Researcher: The target is a dTTP/UTP pyrophosphatase from Bacillota, possibly one domain of it: MQPLILASSSPRRKELLKLLQIPFQSMNANVNEDFPKQMKADEVVKELAFRKASAIARTHSDHWVIGSDTIVVLNDTILGKPLDRNDAKRMLTELSGQTHEVYTGVAILFKKNSTVFLEKTKVTFWELSEEDIEQYLDSGESFDKAGSYGIQGYGSLFVKQIEGDYFSVVGLPVSRLARELKAMQAKWSSC

The starting design is a 63-residue minibinder: MSSDRPFVVEEVERRGRTYLVSATVAEYLRRIEAGEMTVDDFRAWNGATPDLEAYLDDLEAAQ

Folding the sequences together gives this model.
């Protein structure tokens, strides 16, 4: 198998990708993650996953490259990474007692070949008190995550129910990724 | 608009280099070449895109 790169600096995605037991390097794609407001959420997350993978693939033409992007969608509104503490508090207040969706897009690139897919997962929060939110904000976990929370750390205490793929909510739908990667390698790898 | 559409990837070529881009980005690049959109308009829409900088710089110089 040709070498594999994860186009992400996310510790969560690195830990999840290790489950495939395939050697890989991690590299920060360092791409602009802005998107047009009129673009639909499913298009946004796939475009951003592809953008991250493409940035790395351009200078690593003999590598398999995986890019991924995760967004939180509440009432047709994308909740990105918070700008500051007040923005994080606003997002968590809006998510309180609601069901939102987490979309994770994944792009797999090798030479001129690509596979881009999306996983959607529903997540329902308990009703959160202001004290719950402030304590979580004090942890510092909010500021590098879409929707201002991570499901693994202290944000696990907010989650009442999940419908879909837990690992996709963490940041990488590893079981589907493994299947798509294997299929793509069988088709395009010189094995 | 239907969200069932597959994600389409296109090849674009400029100055002997090939770039893989989404169909959405490819359409905007074609609009720039046709004079219907400026490189500045694209950067405002897309933000900085390191993987396309050589392409965009070449289009901008041609304007």
């Amino acid at each position: 198998m040709q070498p594999l790169i994860l186009a992400s600096s996310s510790p969560r995605r690195k830990e999840l990708l290790k489950l495939l037991q395939i050697p890989f390097q991690s590299m920060n794609a360092n791409v602009n993650e802005d998107f047009p407001k009129q673009m639909k959420a499913d298009e946004v997350v796939k475009e951003l996953a592809f953008r991250k993978a493409s940035a790395i693939a351009r200078t690593h033409s003999d590598h398999w490259v995986i890019g991924s992007d995760t967004i939180v969608v509440l009432n047709d509104t994308i909740l990105g990474k918070p700008l500051d503490r007040n923005d994080a508090k606003r997002m968590l207040t809006e998510l309180s007692g609601q069901t939102h969706e987490v979309y994770t897009g994944v792009a797999i690139l090798f030479k001129k070949n690509s596979t881009v897919f999306l996983e959607k997962t529903k997540v329902t929060f308990w009703e959160l008190s202001e004290e719950d939110i402030e304590q979580y904000l004090d942890s510092g976990e909010s500021f590098d995550k879409a929707g201002s929370y991570g499901i693994q750390g202290y944000g696990s205490l907010f989650v009442k129910q999940i419908e879909g793929d837990y690992f996709s909510v963490v940041g990488l739908p590893v079981s589907r990724l493994a299947r798509e990667l294997k299929a793509m390698q069988a088709k395009w790898s010189s094995c | 608009m239907s969200s069932d559409r597959p994600f389409v990837v296109e090849e674009v070529e400029r100055r002997g280099r090939t770039y893989l881009v989404s169909a959405t980005v490819a359409e905007y690049l074609r609009r720039i070449e046709a004079g219907e959109m400026t490189v500045d308009d694209f950067r405002a829409w897309n933000g900085a895109t390191p993987d396309l900088e050589a392409y965009l710089d070449d289009l901008e110089a041609a304007q």

How does it sit?

Modeller: Every structure and effect discussed here is a computed prediction, plausible but unverified by experiment. Binder F7 lies against target K46, E47, F50 and V116, with V9 also on target F50 and L20 on target K112. Binder S22 hydrogen-bonds to target E47. Among the binder's helices, W45 covers target P36 and M39, N46 hydrogen-bonds to target R51, and D51 forms a salt bridge with target R58.

Researcher: Binder V9, in the first strand, touches target F50. If I introduce V9W, does predicted binding go down?

Modeller: Yes, it drops, and the mutant has no reliable pose. Tryptophan is probably too bulky beside target F50. V9 stays.

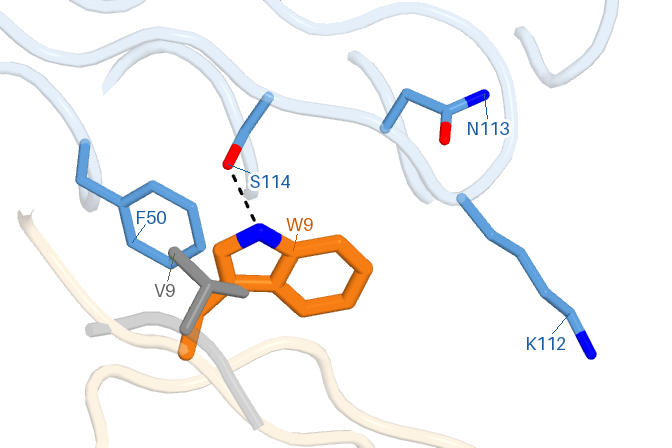
V9W near target F50 and K112, with the old side chain gray, the new one orange and target residues blue. Dashes in these pictures mark polar contacts in a single prediction; the text counts only contacts that most of the models share.

Researcher: Binder N46 bonds to target R51, while binder P50 has no lasting contact. With N46F and P50D, is the binder predicted to bind more tightly?

Modeller: Yes, and this mutant becomes the working design. F46 keeps the backbone bond to target R51 and lies against that residue and target P36. Binder T24 gains a hydrogen bond to target E43, and binder T49 meets target R51. Added nonpolar contact may help, but the two substitutions cannot be separated.

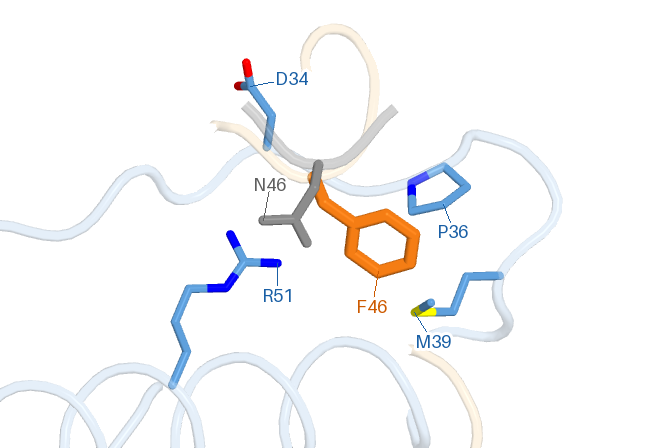
N46F with target D34, P36, M39 and R51.

Researcher: Binder F7 reaches from a loop to target K46, E47, F50 and V116. Characterise the effect of F7W.

Modeller: Very unfavourable: predicted binding suffers greatly, and the binder can no longer be placed with confidence. The site seems to fit a phenyl ring but not the larger indole.

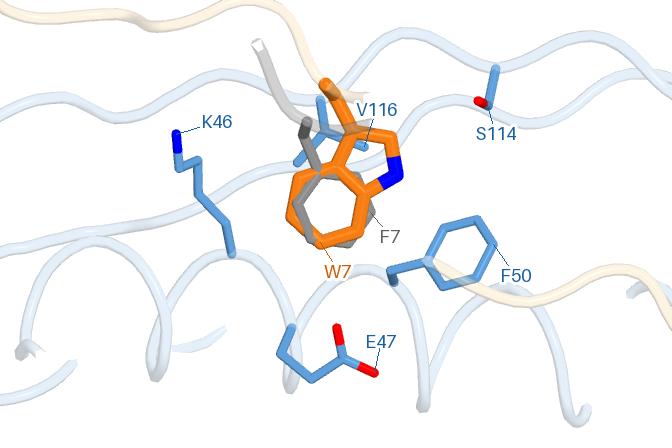
F7W among target K46, E47, F50 and V116.

Researcher: F7D changes that same ring, and D51Q changes a third-helix residue that now bonds to the backbone of target A55. Does the pair show enhanced predicted affinity?

Modeller: No, it is greatly diminished, with no dependable pose. Aspartate would remove the ring's packing and put a negative charge near target E47, though D51Q may contribute too.

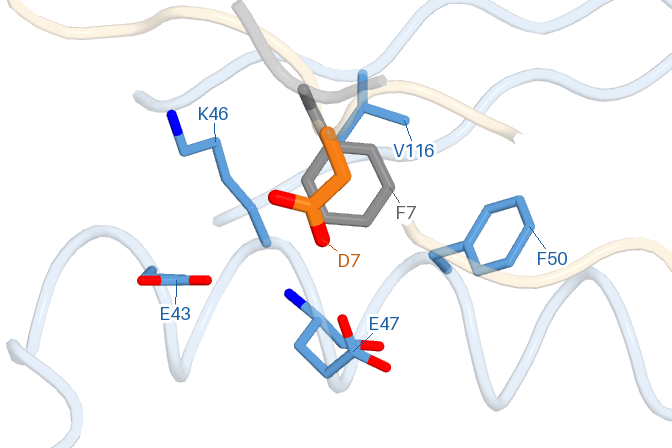
F7D, overlaid on the earlier design's pose, with target K46, E47, F50 and V116.

Researcher: Binder V25, in the first helix, only grazes target E47. Would V25R make a stronger or weaker candidate?

Modeller: Weaker, by prediction. The arginine rests against target E47 without a salt bridge. Binder A48 reaches target N32 and the backbone of binder D50 bonds to target R58, while binder T49 leaves target R51. These contacts don't clearly explain the decline.

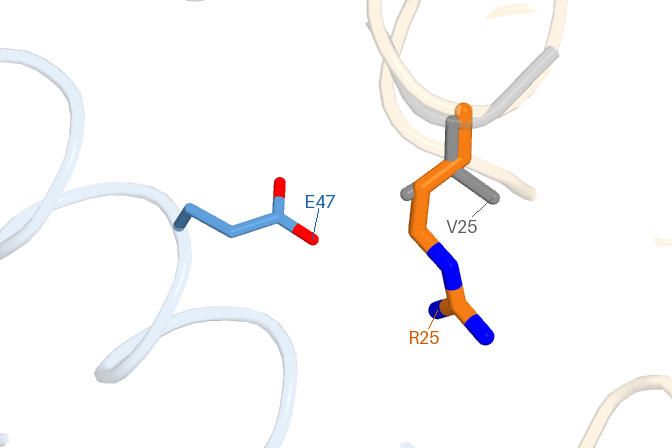
V25R beside target E47.

Researcher: Binder W45, in the second helix, lies on target P36. Does W45E strengthen binding?

Modeller: Yes, it is predicted to, and it joins the working design. E45 still touches target P36 and adds a backbone-to-backbone hydrogen bond with target F35. Binder D4 gains a salt bridge to target K46, although binder F46 loses its bond to target R51 and binder T49 its contact there. Removing the bulky ring may let the backbones approach.

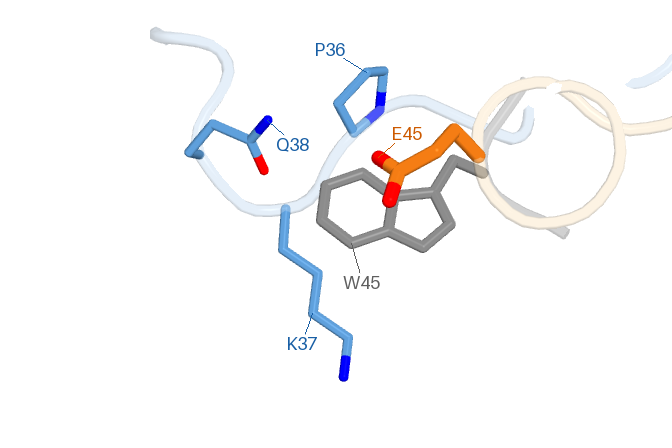
W45E with target P36, K37 and Q38.

Researcher: Binder T24 bonds to target E43, and binder F46 now covers target P36 and M39. If I introduce T24F and F46L, does binding go down?

Modeller: Yes, predicted binding drops. F24 lies on target P36 and M39, while L46 touches P36 and bonds through its backbone to target R51. Binder E45 loses its hold on target F35 and P36, and binder D4 its salt bridge. The new ring may displace the second helix, but either substitution could be responsible.

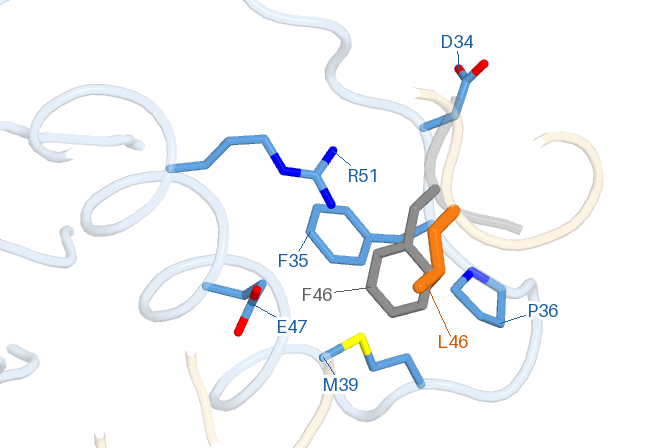
F46L with target F35, P36, M39 and R51.

Researcher: Binder T49, in a loop, now has no stable partner. Does the T49Q mutant bind more tightly than the working design?

Modeller: Yes, it is modelled as tighter, and is carried forward. Q49 hydrogen-bonds to the backbone of target N32 and to target R51, against which it also rests. Binder Y28 gains contact with target P36, and binder D51 a salt bridge with target R58. Glutamine's longer reach probably brings its amide to partners that threonine cannot hold.

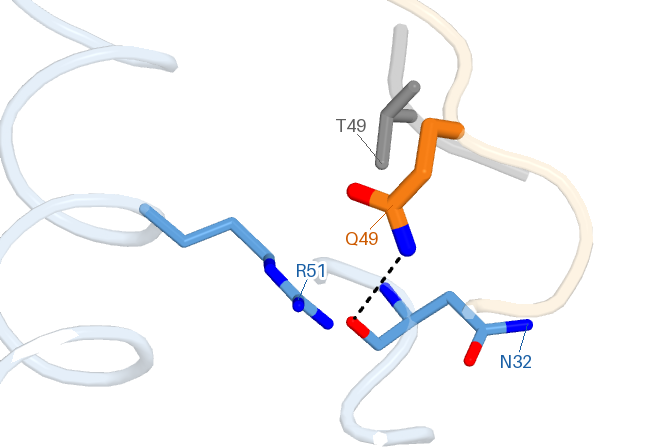
T49Q with target N32 and R51.

Researcher: Binder D4 now sits near the similarly charged target D42, and binder S22, in the second strand, bonds to target E47. What is the effect of D4I with S22Y?

Modeller: Strongly unfavourable for predicted binding, and no convincing pose emerges. Removing a repulsion should be harmless, so I suspect tyrosine overfills serine's space, but neither change is isolated.

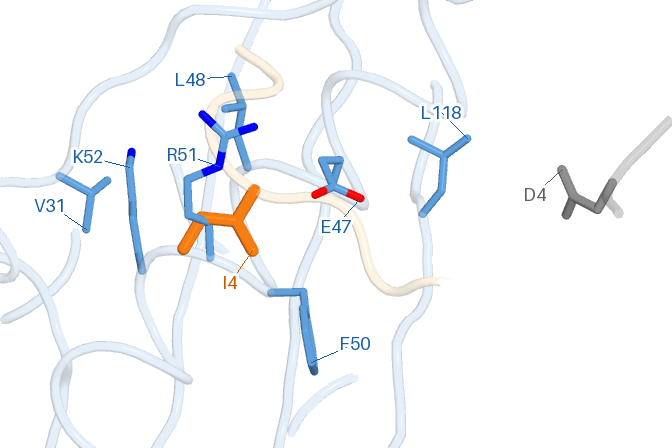
D4I, overlaid on the earlier design's pose, with target residues including E47, F50 and R51.

Researcher: Binder L20, in the second strand, touches target F50 and K112. Does L20R enhance affinity?

Modeller: No, computed affinity is comparable, so L20 stays. Arginine keeps contact with target K112 and bonds to its backbone, but leaves target F50, and binder E11 loses its salt bridge to K112. Gains and losses apparently cancel.

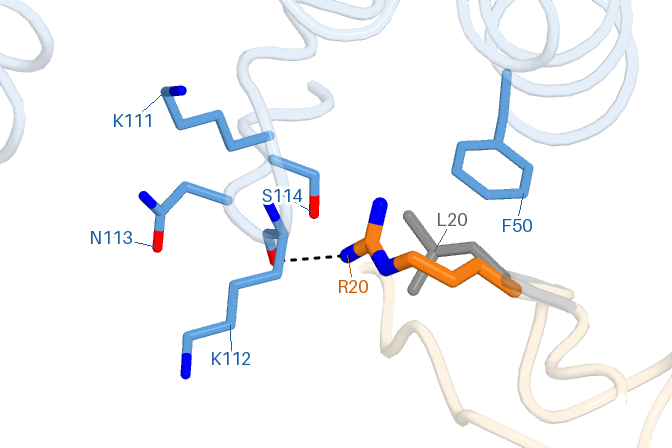
L20R near target F50, K111 and K112.

Researcher: Binder G47 brushes target N32 and D34, and Q49 in the same loop bridges target N32 and R51. Would G47K with Q49W be stronger or weaker?

Modeller: Far weaker, the prediction suggests. K47 meets target D34 and W49 lies on target E47 and R51, but glutamine's hydrogen bonds are gone. So are binder E45's backbone bond and binder Y28's contact with target P36, although binder R5 gains a salt bridge to target E43. Losing either the amide or glycine's flexibility could unsettle this region.

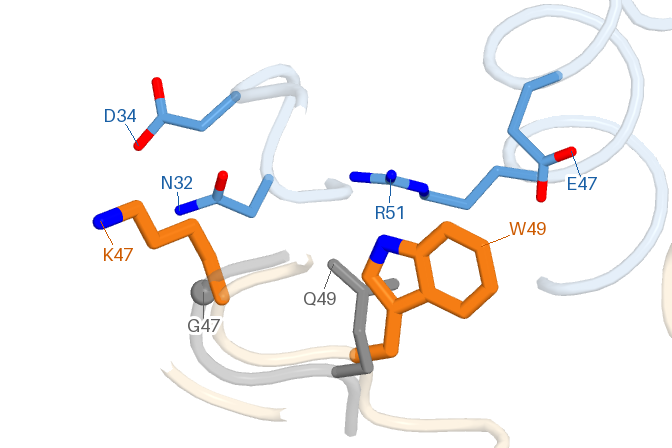
Q49W and G47K with target N32, D34, E47 and R51.

Researcher: Binder E45 bonds to the backbone of target F35 and touches target P36. Does E45Y strengthen binding?

Modeller: No, predicted binding gets much weaker. Tyrosine still touches target P36, but the backbone bond disappears, along with binder Y28's packing and binder Q49's bond to target R51. Tryptophan also lacks that backbone bond, suggesting that large rings here hold the chains apart.

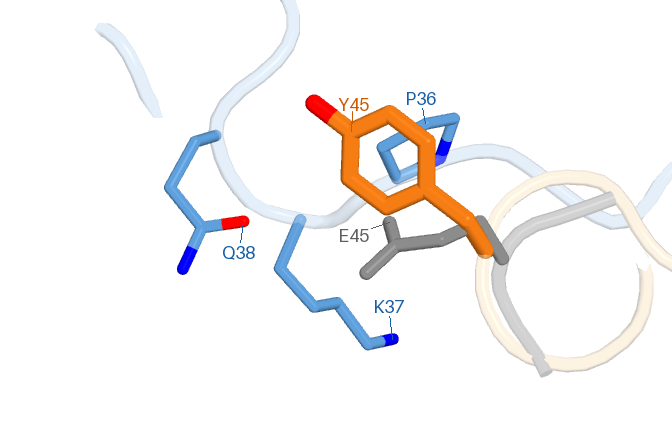
E45Y with target P36, K37 and Q38.

Researcher: Binder L20 contacts target F50 and K112, and binder F46 contacts target P36 and M39. If I introduce L20W and F46K, does binding fall?

Modeller: Yes, it is predicted to fall sharply, leaving the pose uncertain. Lysine would put charge on a nonpolar patch and tryptophan may crowd its site; their shares are unknown.

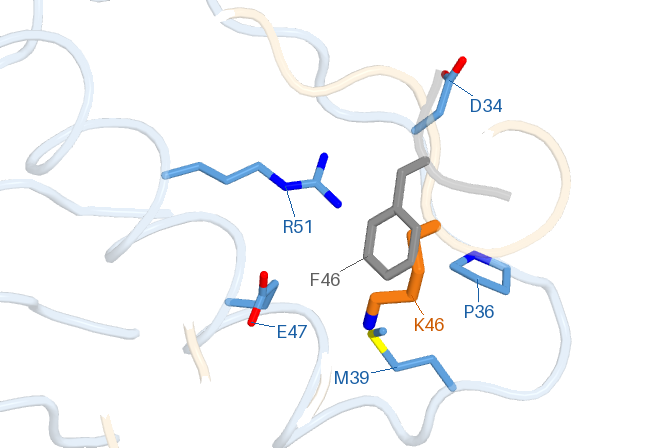
F46K with target P36, M39, E47 and R51.

Researcher: Binder A48, in a loop, just skims target N32. Does the A48L mutant bind more tightly?

Modeller: No, modelled binding is essentially unchanged, so A48 remains. L48 bonds to target N32 through its backbone, and the larger side chain appears to add nothing.

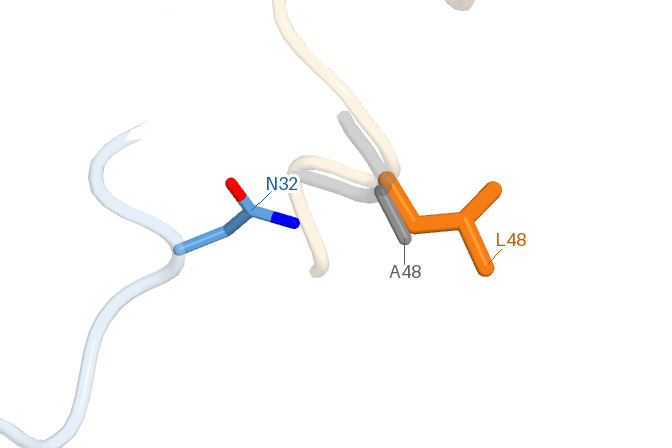
A48L beside target N32.

Researcher: Binder F7 occupies the site around target F50 and V116, while binder E45 holds target F35 and P36. Characterise F7D combined with E45Y.

Modeller: Highly unfavourable: expected binding suffers badly, and there is no trustworthy pose. E45Y alone is already very damaging but keeps a pose, so that further loss probably reflects F7D.

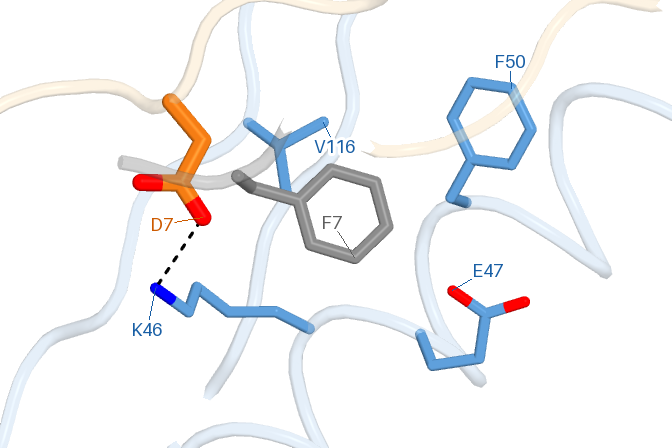
F7D among target K46, E47, F50 and V116.

Researcher: Binder S22 hydrogen-bonds to target E47. Does S22T show enhanced affinity over the working design?

Modeller: No, predicted affinity is diminished. Threonine keeps the bond and presses against target E47 and F50, while binder R5 loses its backbone bond to target K46. Even one added methyl may shift the binder, which would fit the outcome of the mutant containing S22Y.

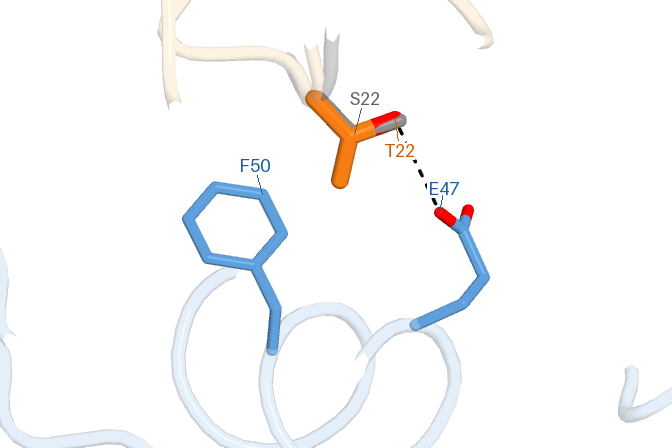
S22T with target E47 and F50.

Researcher: Binder F46 rests on target P36 and M39. Would F46M alone make a stronger or weaker candidate?

Modeller: Weaker, as modelled. Methionine touches target P36 and E47 and makes a backbone bond to target R51, but leaves target M39. Binder Y28 and E45 both come off P36, and E45 loses its backbone bond. A flat, rigid ring seems to support these neighbours better than a flexible chain.

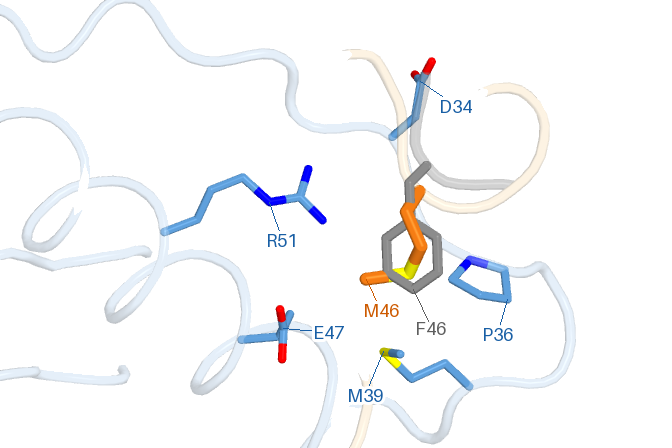
F46M with target P36, M39, E47 and R51.

Researcher: Binder Y28, in the first helix, touches target P36 and hydrogen-bonds to target Q38; binder F46 covers target P36 and M39. Does Y28K with F46A strengthen binding?

Modeller: No, computed binding is far weaker. K28 scarcely reaches target P36, and A46 offers only a backbone bond to target R51. Binder E45 and Q49 lose their bonds to target F35 and R51, respectively. Removing both rings probably uncovers the patch around the proline, though their separate costs are unclear.

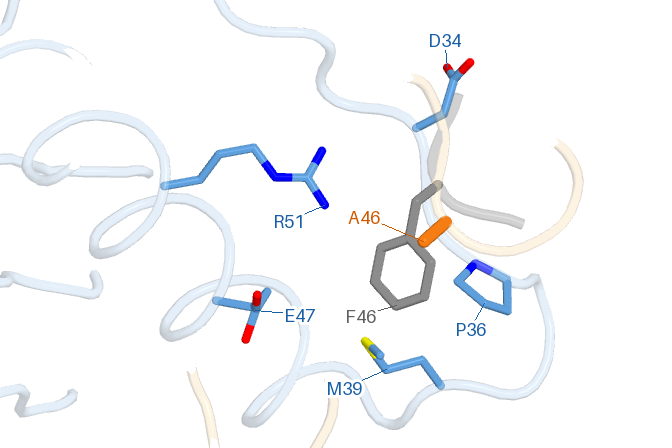
F46A with target D34, P36, M39 and R51.

Researcher: Which design ranks highest overall?

Modeller: The one carrying W45E, N46F, T49Q and P50D, predicted to bind far better than the start and with a confidently modelled interface: MSSDRPFVVEEVERRGRTYLVSATVAEYLRRIEAGEMTVDDFRAEFGAQDDLEAYLDDLEAAQ

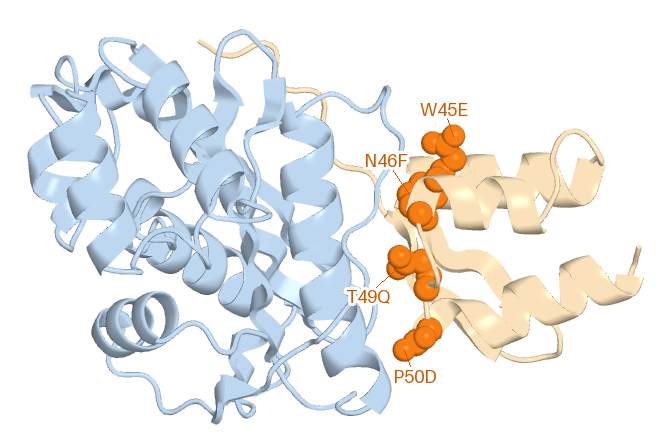
The final complex, with the target pale blue, the binder pale orange and side chains that differ from the start as orange spheres.

Researcher: So what does this target want from a binder?

Modeller: The predictions favour two phenylalanine anchors. Binder F7 fits against target K46, E47, F50 and V116, with a compact V9 alongside. Binder F46 covers target P36 and M39, with binder Y28 sharing the proline.

Around these, they favour polar residues of suitable size: serine at binder position 22 for target E47, glutamine at 49 for target N32 and R51, and glutamate at 45, whose backbone pairs with that of target F35. Salt bridges from binder E11 and D51 to target K112 and R58 are present, though their individual value is unclear. Binder positions 20 and 48 tolerate arginine and leucine, respectively, without gain.

The binder changes to avoid are tryptophan at 7 or 9, extra bulk at 22, arginine at 25, large rings at 45, and removal of either phenylalanine ring.